The target was a bacterial regulatory protein of the TetR family.

Target sequence: MARPALIEDDELLSKLSQTFRETGYEAASVAALASAAGLQKASLYHRFPGGKEQMARDVLTAAEIWLTENVIAALKADGTPRQRLAGMADALNVFYSGGKLSCLLNVLSTDFGKVGPFTEQLRGLMQSLISAIAATLEDAGLESDEAQAKAEQRVSELQGSLIVSRVLETTAPFEQCLNRMKEVPCG

Starting minibinder sequence: MFTEEEKERQAAKIIAFAAEQRRRYERRRRRRRGGDAEAEAHDARMLAMPIRYAAFQIRLLYR

Folding the sequences together gives this model.
Amino acid sequence: MARPALIEDDELLSKLSQTFRETGYEAASVAALASAAGLQKASLYHRFPGGKEQMARDVLTAAEIWLTENVIAALKADGTPRQRLAGMADALNVFYSGGKLSCLLNVLSTDFGKVGPFTEQLRGLMQSLISAIAATLEDAGLESDEAQAKAEQRVSELQGSLIVSRVLETTAPFEQCLNRMKEVPCG
Amino acid sequence: MFTEEEKERQAAKIIAFAAEQRRRYERRRRRRRGGDAEAEAHDARMLAMPIRYAAFQIRLLYR
Repeated sequence: MARPALIEDDELLSKLSQTFRETGYEAASVAALASAAGLQKASLYHRFPGGKEQMARDVLTAAEIWLTENVIAALKADGTPRQRLAGMADALNVFYSGGKLSCLLNVLSTDFGKVGPFTEQLRGLMQSLISAIAATLEDAGLESDEAQAKAEQRVSELQGSLIVSRVLETTAPFEQCLNRMKEVPCG
Repeated sequence: MFTEEEKERQAAKIIAFAAEQRRRYERRRRRRRGGDAEAEAHDARMLAMPIRYAAFQIRLLYR
């Protein structure tokens, strides 16, 4: 393992991410972020001189790496398309805490047509996930346009299931979404 | 919130996920045949992150 400071940084970013996903970006105060991390505000600013925006950018970058190494990598792994889709679903289950955590991409996004500090990074990550799912569906026999449309549908369902699960206070919609994601469409 | 049975099922899924990430790391090491310390260090860091996140998720599940 790396030195304790590296381990602490990963856990720190996870705690900040959880706070952003629970309250939203705008509502997350530095005081709340410090409390969640178990740090004084001064200590938090020492680690993140750029403040809340830097914290959010670092959290998003860590999430991007995590999704690339655990979700996209599963879609590109050895095995059948069904096995690769199952690997993605298993990673998403861990990433979203069984359906209890909001999507960070949603929490950090801005209104349609508005450019925020994270807009380009979020676009790239979303496009990468959709493309990797589409490529896996193409390997399963779907035509390119259909694979793209189905990949977009699955990402849309994932986002919707997290919202519905949160509003209804049950993870069943998210769990069913993941079960459907493991399936190869007939084609 | 999760019932106790639901927590156990989710914990089992998290543990299985971590085990699969370790297997992927081991397969990459064997294919590399050694001799590239930087690539091995990178792979180890990339394995450590999902393992630590899995541990964080277990703690969150039983808080």

All structures and effects on binding described here are a prediction model's guesses, presumably sensible but never measured.

The first step made the substitutions I14→D and R31→K in the binder's first helix, and predicted affinity decreased sharply. I14 had grazed the target's V94, and R31 had formed a salt bridge with its D78. The variant could not be placed reliably on the target. Lysine keeps a positive charge, so the carboxylate introduced beside a nonpolar valine was the likelier cause, though the two changes were not separated. The starting design remained the incumbent.

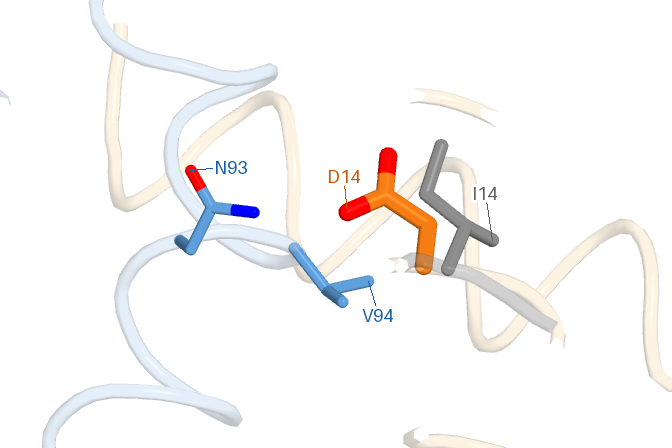
Binder I14→D, overlaid on the earlier pose near target N93 and V94, with the old side chain gray, the new one orange and target residues blue. Here and below, any dashes link polar atoms that lie close in one sampled model; the text counts only contacts that most of the models share.

With Q10→N in the first helix and M49→G in the second, the design ranked far lower. Q10 had hydrogen-bonded to target N93, while M49 had rested against target I65 and W66. No dependable binding arrangement emerged afterward. Asparagine has less reach than glutamine, and glycine both removes a packing surface and tends to loosen a helix, so either could have contributed.

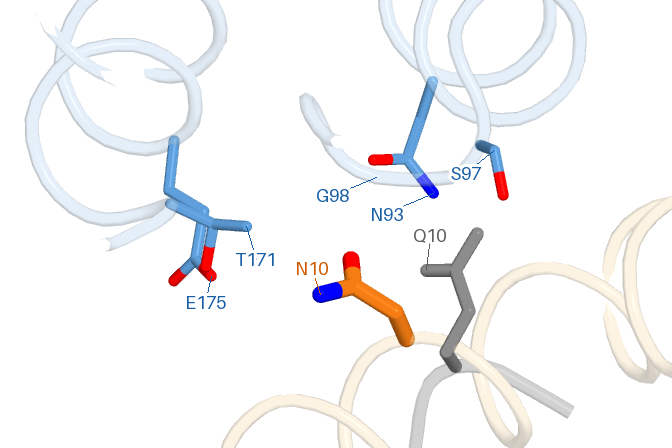
Binder Q10→N beside target N93, G98, T171 and E175.

R29→K and M49→R together gave a better predicted binder, which became the incumbent. Binder position 29 had no lasting contact with the target before or after. At position 49, arginine kept the packing against target I65 and exchanged the W66 contact for a salt bridge with E69. Its long aliphatic stem and charged tip plausibly suited a nonpolar patch bordered by an acid.

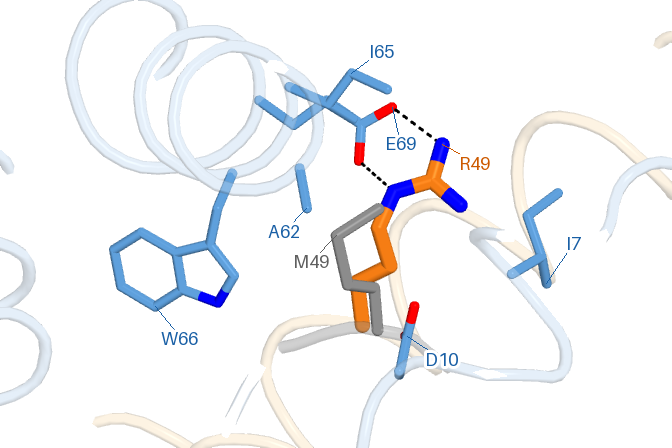
Binder M49→R with target D10, I65, W66 and E69.

The next step combined F17→L, R52→K and F56→E, and the result was expected to be a much weaker binder. F17 had nestled among target W66, N70, A91 and V94. On the second helix, R52 had paired with target D10, and F56 had covered target S14 and K15. The variant had no trustworthy placement. Removing both aromatic rings may have cost too much packing surface, and the new glutamate may have been repelled by the target's nearby acids.

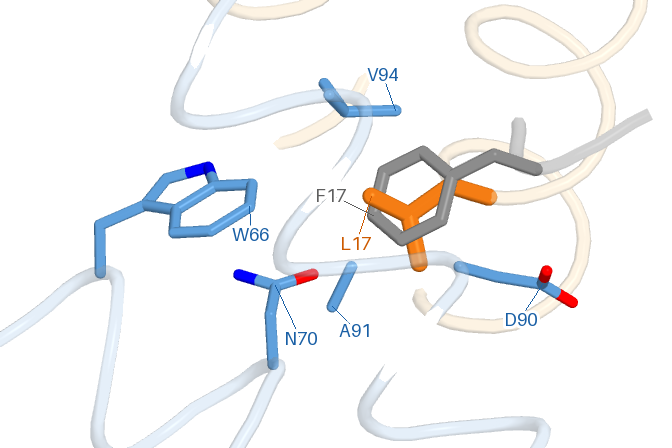
Binder F17→L among target W66, N70, A91 and V94.

After R52→N and Y53→I, neighbors in the second helix, predicted affinity fell steeply. N52 still reached target D10, but with a hydrogen bond in place of a salt bridge. Y53 had lain against target W66, V94 and F95 and hydrogen-bonded to the target's R21 and F95 backbone; isoleucine retained only the W66 contact. A short, branched side chain apparently could not span this site, and the lost charge pairing may have added to the cost.

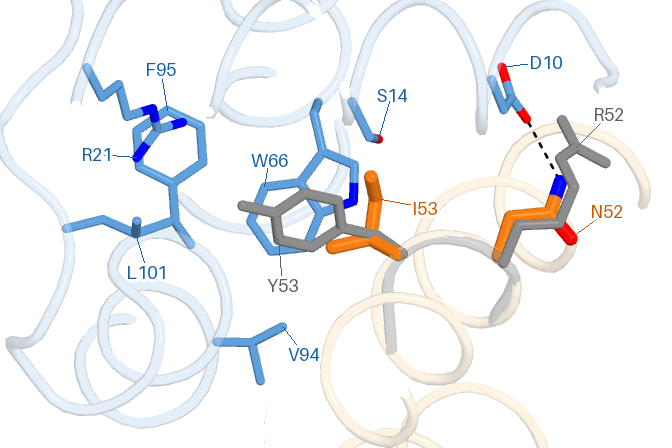
Binder Y53→I and R52→N with target D10, R21, W66, V94 and F95.

The single substitution K13→H, in the first helix, ranked lower than the incumbent. Both lysine and histidine merely brushed target N93, so the contacts did not explain the difference.

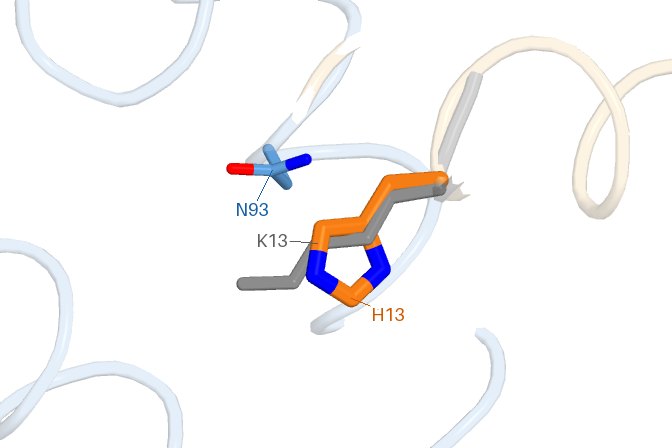
Binder K13→H next to target N93.

When R24→Q, M46→K and Y53→F were introduced, predicted affinity increased, and all three were carried forward. Position 24 gave up faint contacts around target N70 and A74, and position 46 left target E69. F53 kept the ring's packing against target W66, V94 and F95 without tyrosine's hydrogen bonds, suggesting that the ring mattered more than the hydroxyl.

The binder also shifted. Its R31 lost the salt bridge with target D78, and its R49 and P50 eased away from target I65 and N70, respectively. At its N-terminus, the M1 backbone gained a hydrogen bond to target E169, and F2 gained packing against target G99 and E169. The improvement could not be assigned to any one substitution.

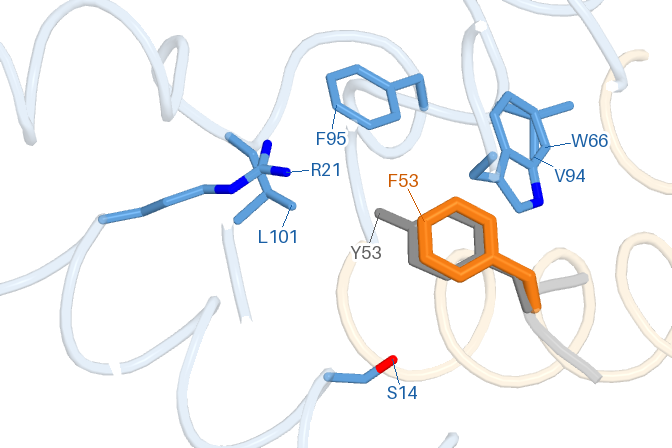
Binder Y53→F with target R21, W66, V94 and F95.

Pairing F17→K with the reversion R49→M produced a far poorer predicted binder. F17 had been surrounded by target W66, N70, D90, A91 and V94, and R49 had formed a salt bridge with target E69. The model found no convincing complex for the variant. A flexible, charged lysine was probably ill suited to the ring's largely nonpolar site, although the loss of charge at position 49 could also have mattered.

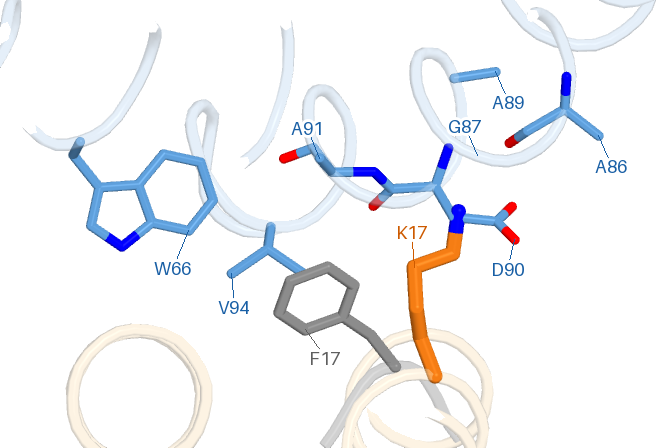
Binder F17→K, overlaid on the earlier pose near target W66, D90, A91 and V94.

A step with F2→W and the reversion F53→Y ranked lower. In the binder's N-terminal loop, tryptophan kept the contacts with target G99, K100 and E169 through T171, and added G98. Y53 regained its hydrogen bond to the target's F95 backbone. Elsewhere, some packing was gained, but binder Q10 lost contact with target T171, and the binder's L61 backbone lost a hydrogen bond to target S97. The larger side chains may have disturbed the overall fit, but these mixed changes offered no clear explanation.

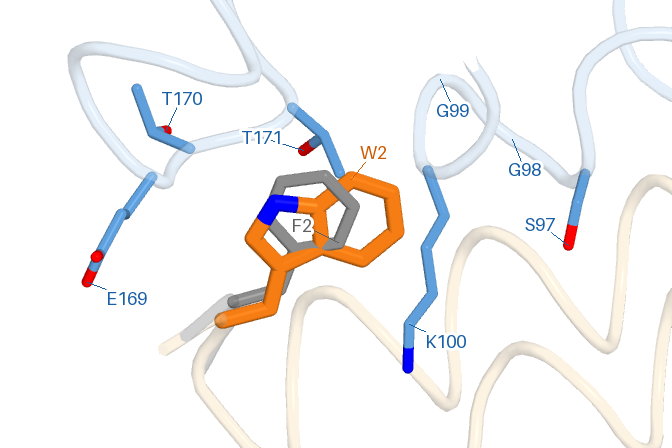
Binder F2→W against target G98, G99, K100, E169, T170 and T171.

Predicted affinity decreased with R9→Y and F56→Q. In the first helix, tyrosine still touched target E175 but could not reproduce arginine's salt bridge. Q56 made a hydrogen bond to target S14 where phenylalanine had spread across E11, S14 and K15. Binder Q10 also rearranged, gaining a hydrogen bond to target E175 while losing its bond to G98 and some packing. The new polar contacts seemingly did not repay these losses.

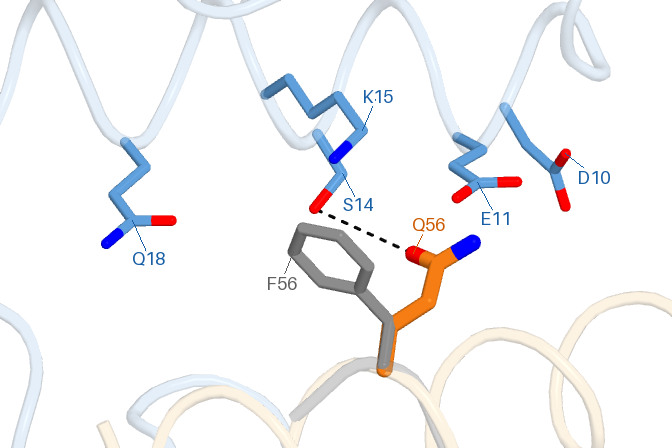
Binder F56→Q beside target E11, S14 and K15.

Q10→T alone was expected to make a much weaker binder. Glutamine had hydrogen-bonded to the target's N93 and G98 backbone while lying against its G98, T171 and E175. Threonine kept only the packing with G98. Binder K13 also lost a salt bridge with target E175, and binder I14 and Q57 lost packing against target S97. The site appeared to need glutamine's reach, a reading consistent with the earlier step that included the shorter asparagine.

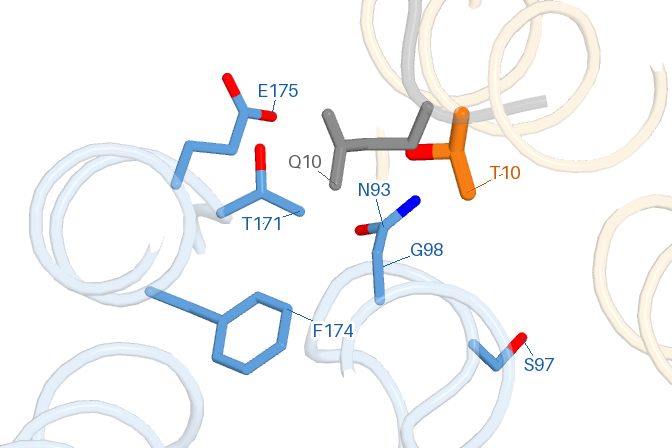
Binder Q10→T with target N93, S97, G98, T171 and E175.

The variant carrying F2→L, R9→Q and L61→K ranked far below the incumbent. F2 had lain across the target loops around K100 and T170, R9 had paired with target E175, and the L61 backbone had bonded to target S97. With no reliable placement, the new contacts were unknown. Losing a ring and a salt bridge together was a plausible cause, though the lysine could have shared responsibility.

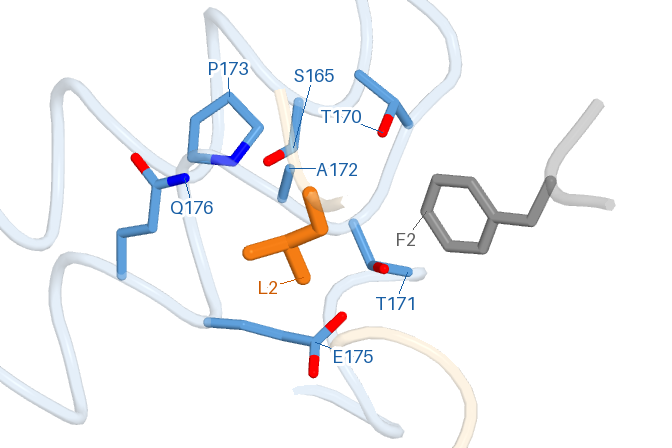
Binder F2→L, overlaid on the earlier pose near target T170, T171 and E175.

Combining F56→Y with L61→K, both in the second helix, greatly decreased predicted affinity. F56 had covered target E11, S14 and K15, whereas L61 had engaged target S97 through its backbone, as lysine could in principle also do. The variant's position was again uncertain, leaving the size of the loss unexplained. L61→K had now featured in two large decreases, but neither isolated it.

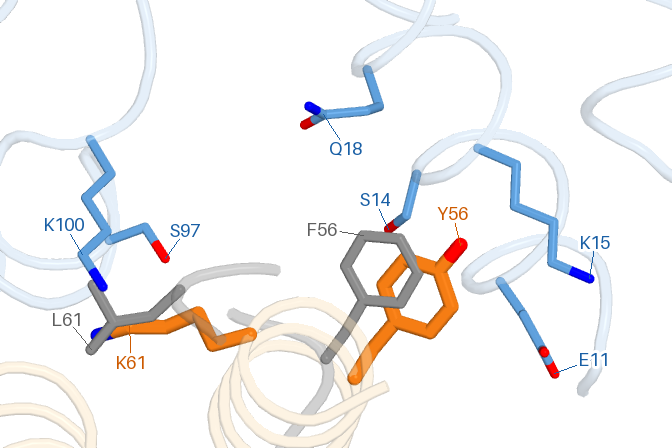
Binder F56→Y and L61→K with target E11, S14, K15 and S97.

With P50→M, the design was expected to be a stronger binder and became the incumbent. Proline had skimmed target W66 and N70, and methionine only skimmed N70, while binder K46 gained packing against target E69. Direct contact at position 50 therefore explained little. Proline lacks the backbone NH needed for helical hydrogen bonding, so replacing it may have made the second helix more regular.

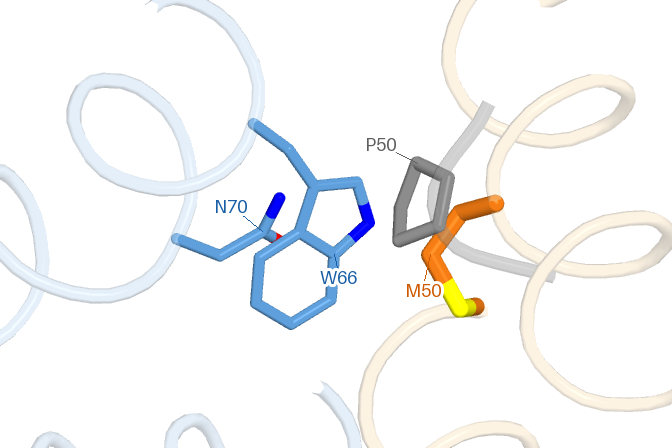
Binder P50→M near target W66 and N70.

F17→Y left predicted affinity essentially unchanged and was not kept. Tyrosine preserved the packing against target D90, A91 and V94, but traded that against W66 and N70 for a hydrogen bond to N70. The gain and loss seemed to balance, with either ring acceptable.

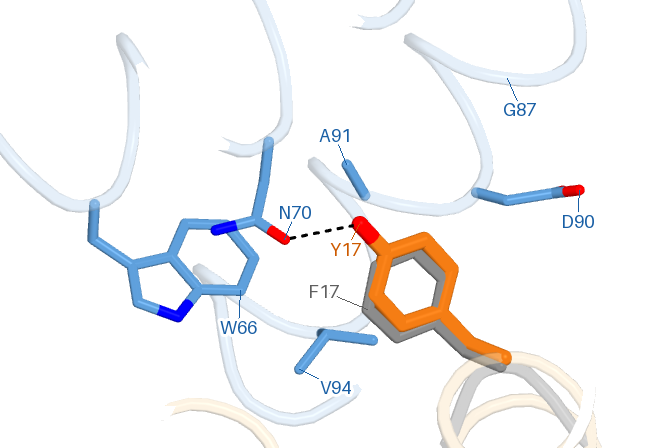
Binder F17→Y among target W66, N70, D90, A91 and V94.

R52→M with F53→A yielded a much poorer predicted binder. R52 had formed salt bridges with target E8, D10 and E11, whereas methionine only leaned on target I7. Alanine touched target W66 but no longer reached V94 or F95. As in the earlier step at these positions, removing the charge and the ring together probably undermined the second helix's hold.

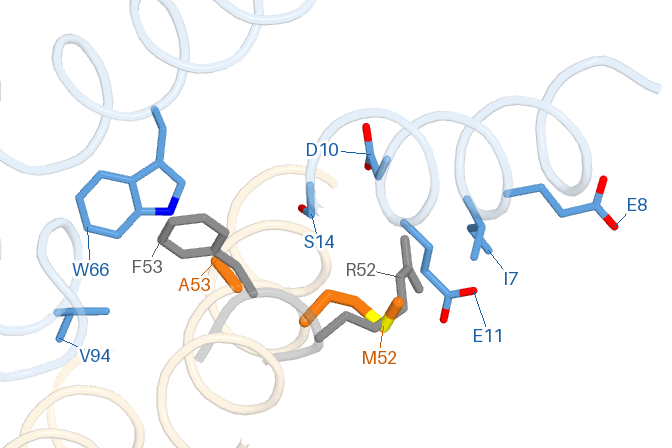
Binder R52→M and F53→A with target I7, E8, D10, E11, W66 and V94.

The best design overall was the incumbent established by P50→M, which also carried R24→Q, R29→K, M46→K, M49→R and Y53→F. It ranked far higher than the start, and its interface was predicted with confidence.

Final sequence: MFTEEEKERQAAKIIAFAAEQRRQYERRKRRRRGGDAEAEAHDARKLARMIRFAAFQIRLLYR

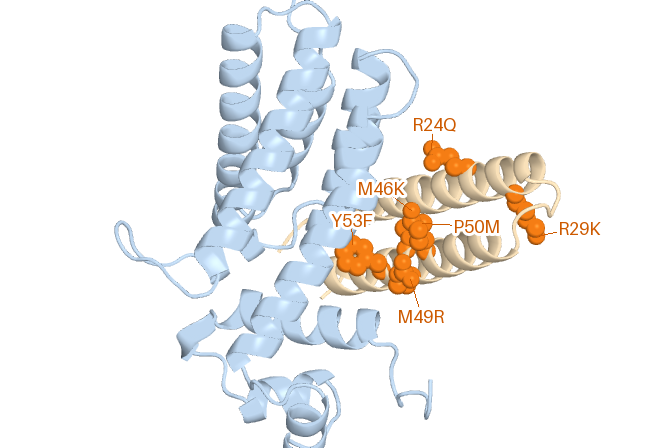
The whole final complex, with the target pale blue, the binder pale orange and side chains that differ from the start as orange spheres.

Against this target, the predictions favored aromatic packing flanked by long polar and basic side chains. The clearest single preference was for glutamine at binder position 10, reaching target N93 and G98. Position 17 accepted phenylalanine or tyrosine against target A91 and V94, position 13 preferred lysine to histidine, and position 50 preferred methionine to proline.

Combined substitutions pointed, less directly, to phenylalanine at binder position 53 against target W66, V94 and F95, at 56 against target S14 and K15, and at 2 against the target loops around K100 and T170. They also favored arginine at binder position 9, facing target E175, and at 52, facing target E8, D10 and E11. Arginine seemed useful at position 49 too, although it ended against target D10 without its earlier E69 salt bridge. The predictions argued against shortening Q10, exchanging the interface rings for smaller or charged side chains, and neutralizing those arginines. More tentatively, they disfavored aspartate at binder position 14, glycine at 49 and lysine at 61.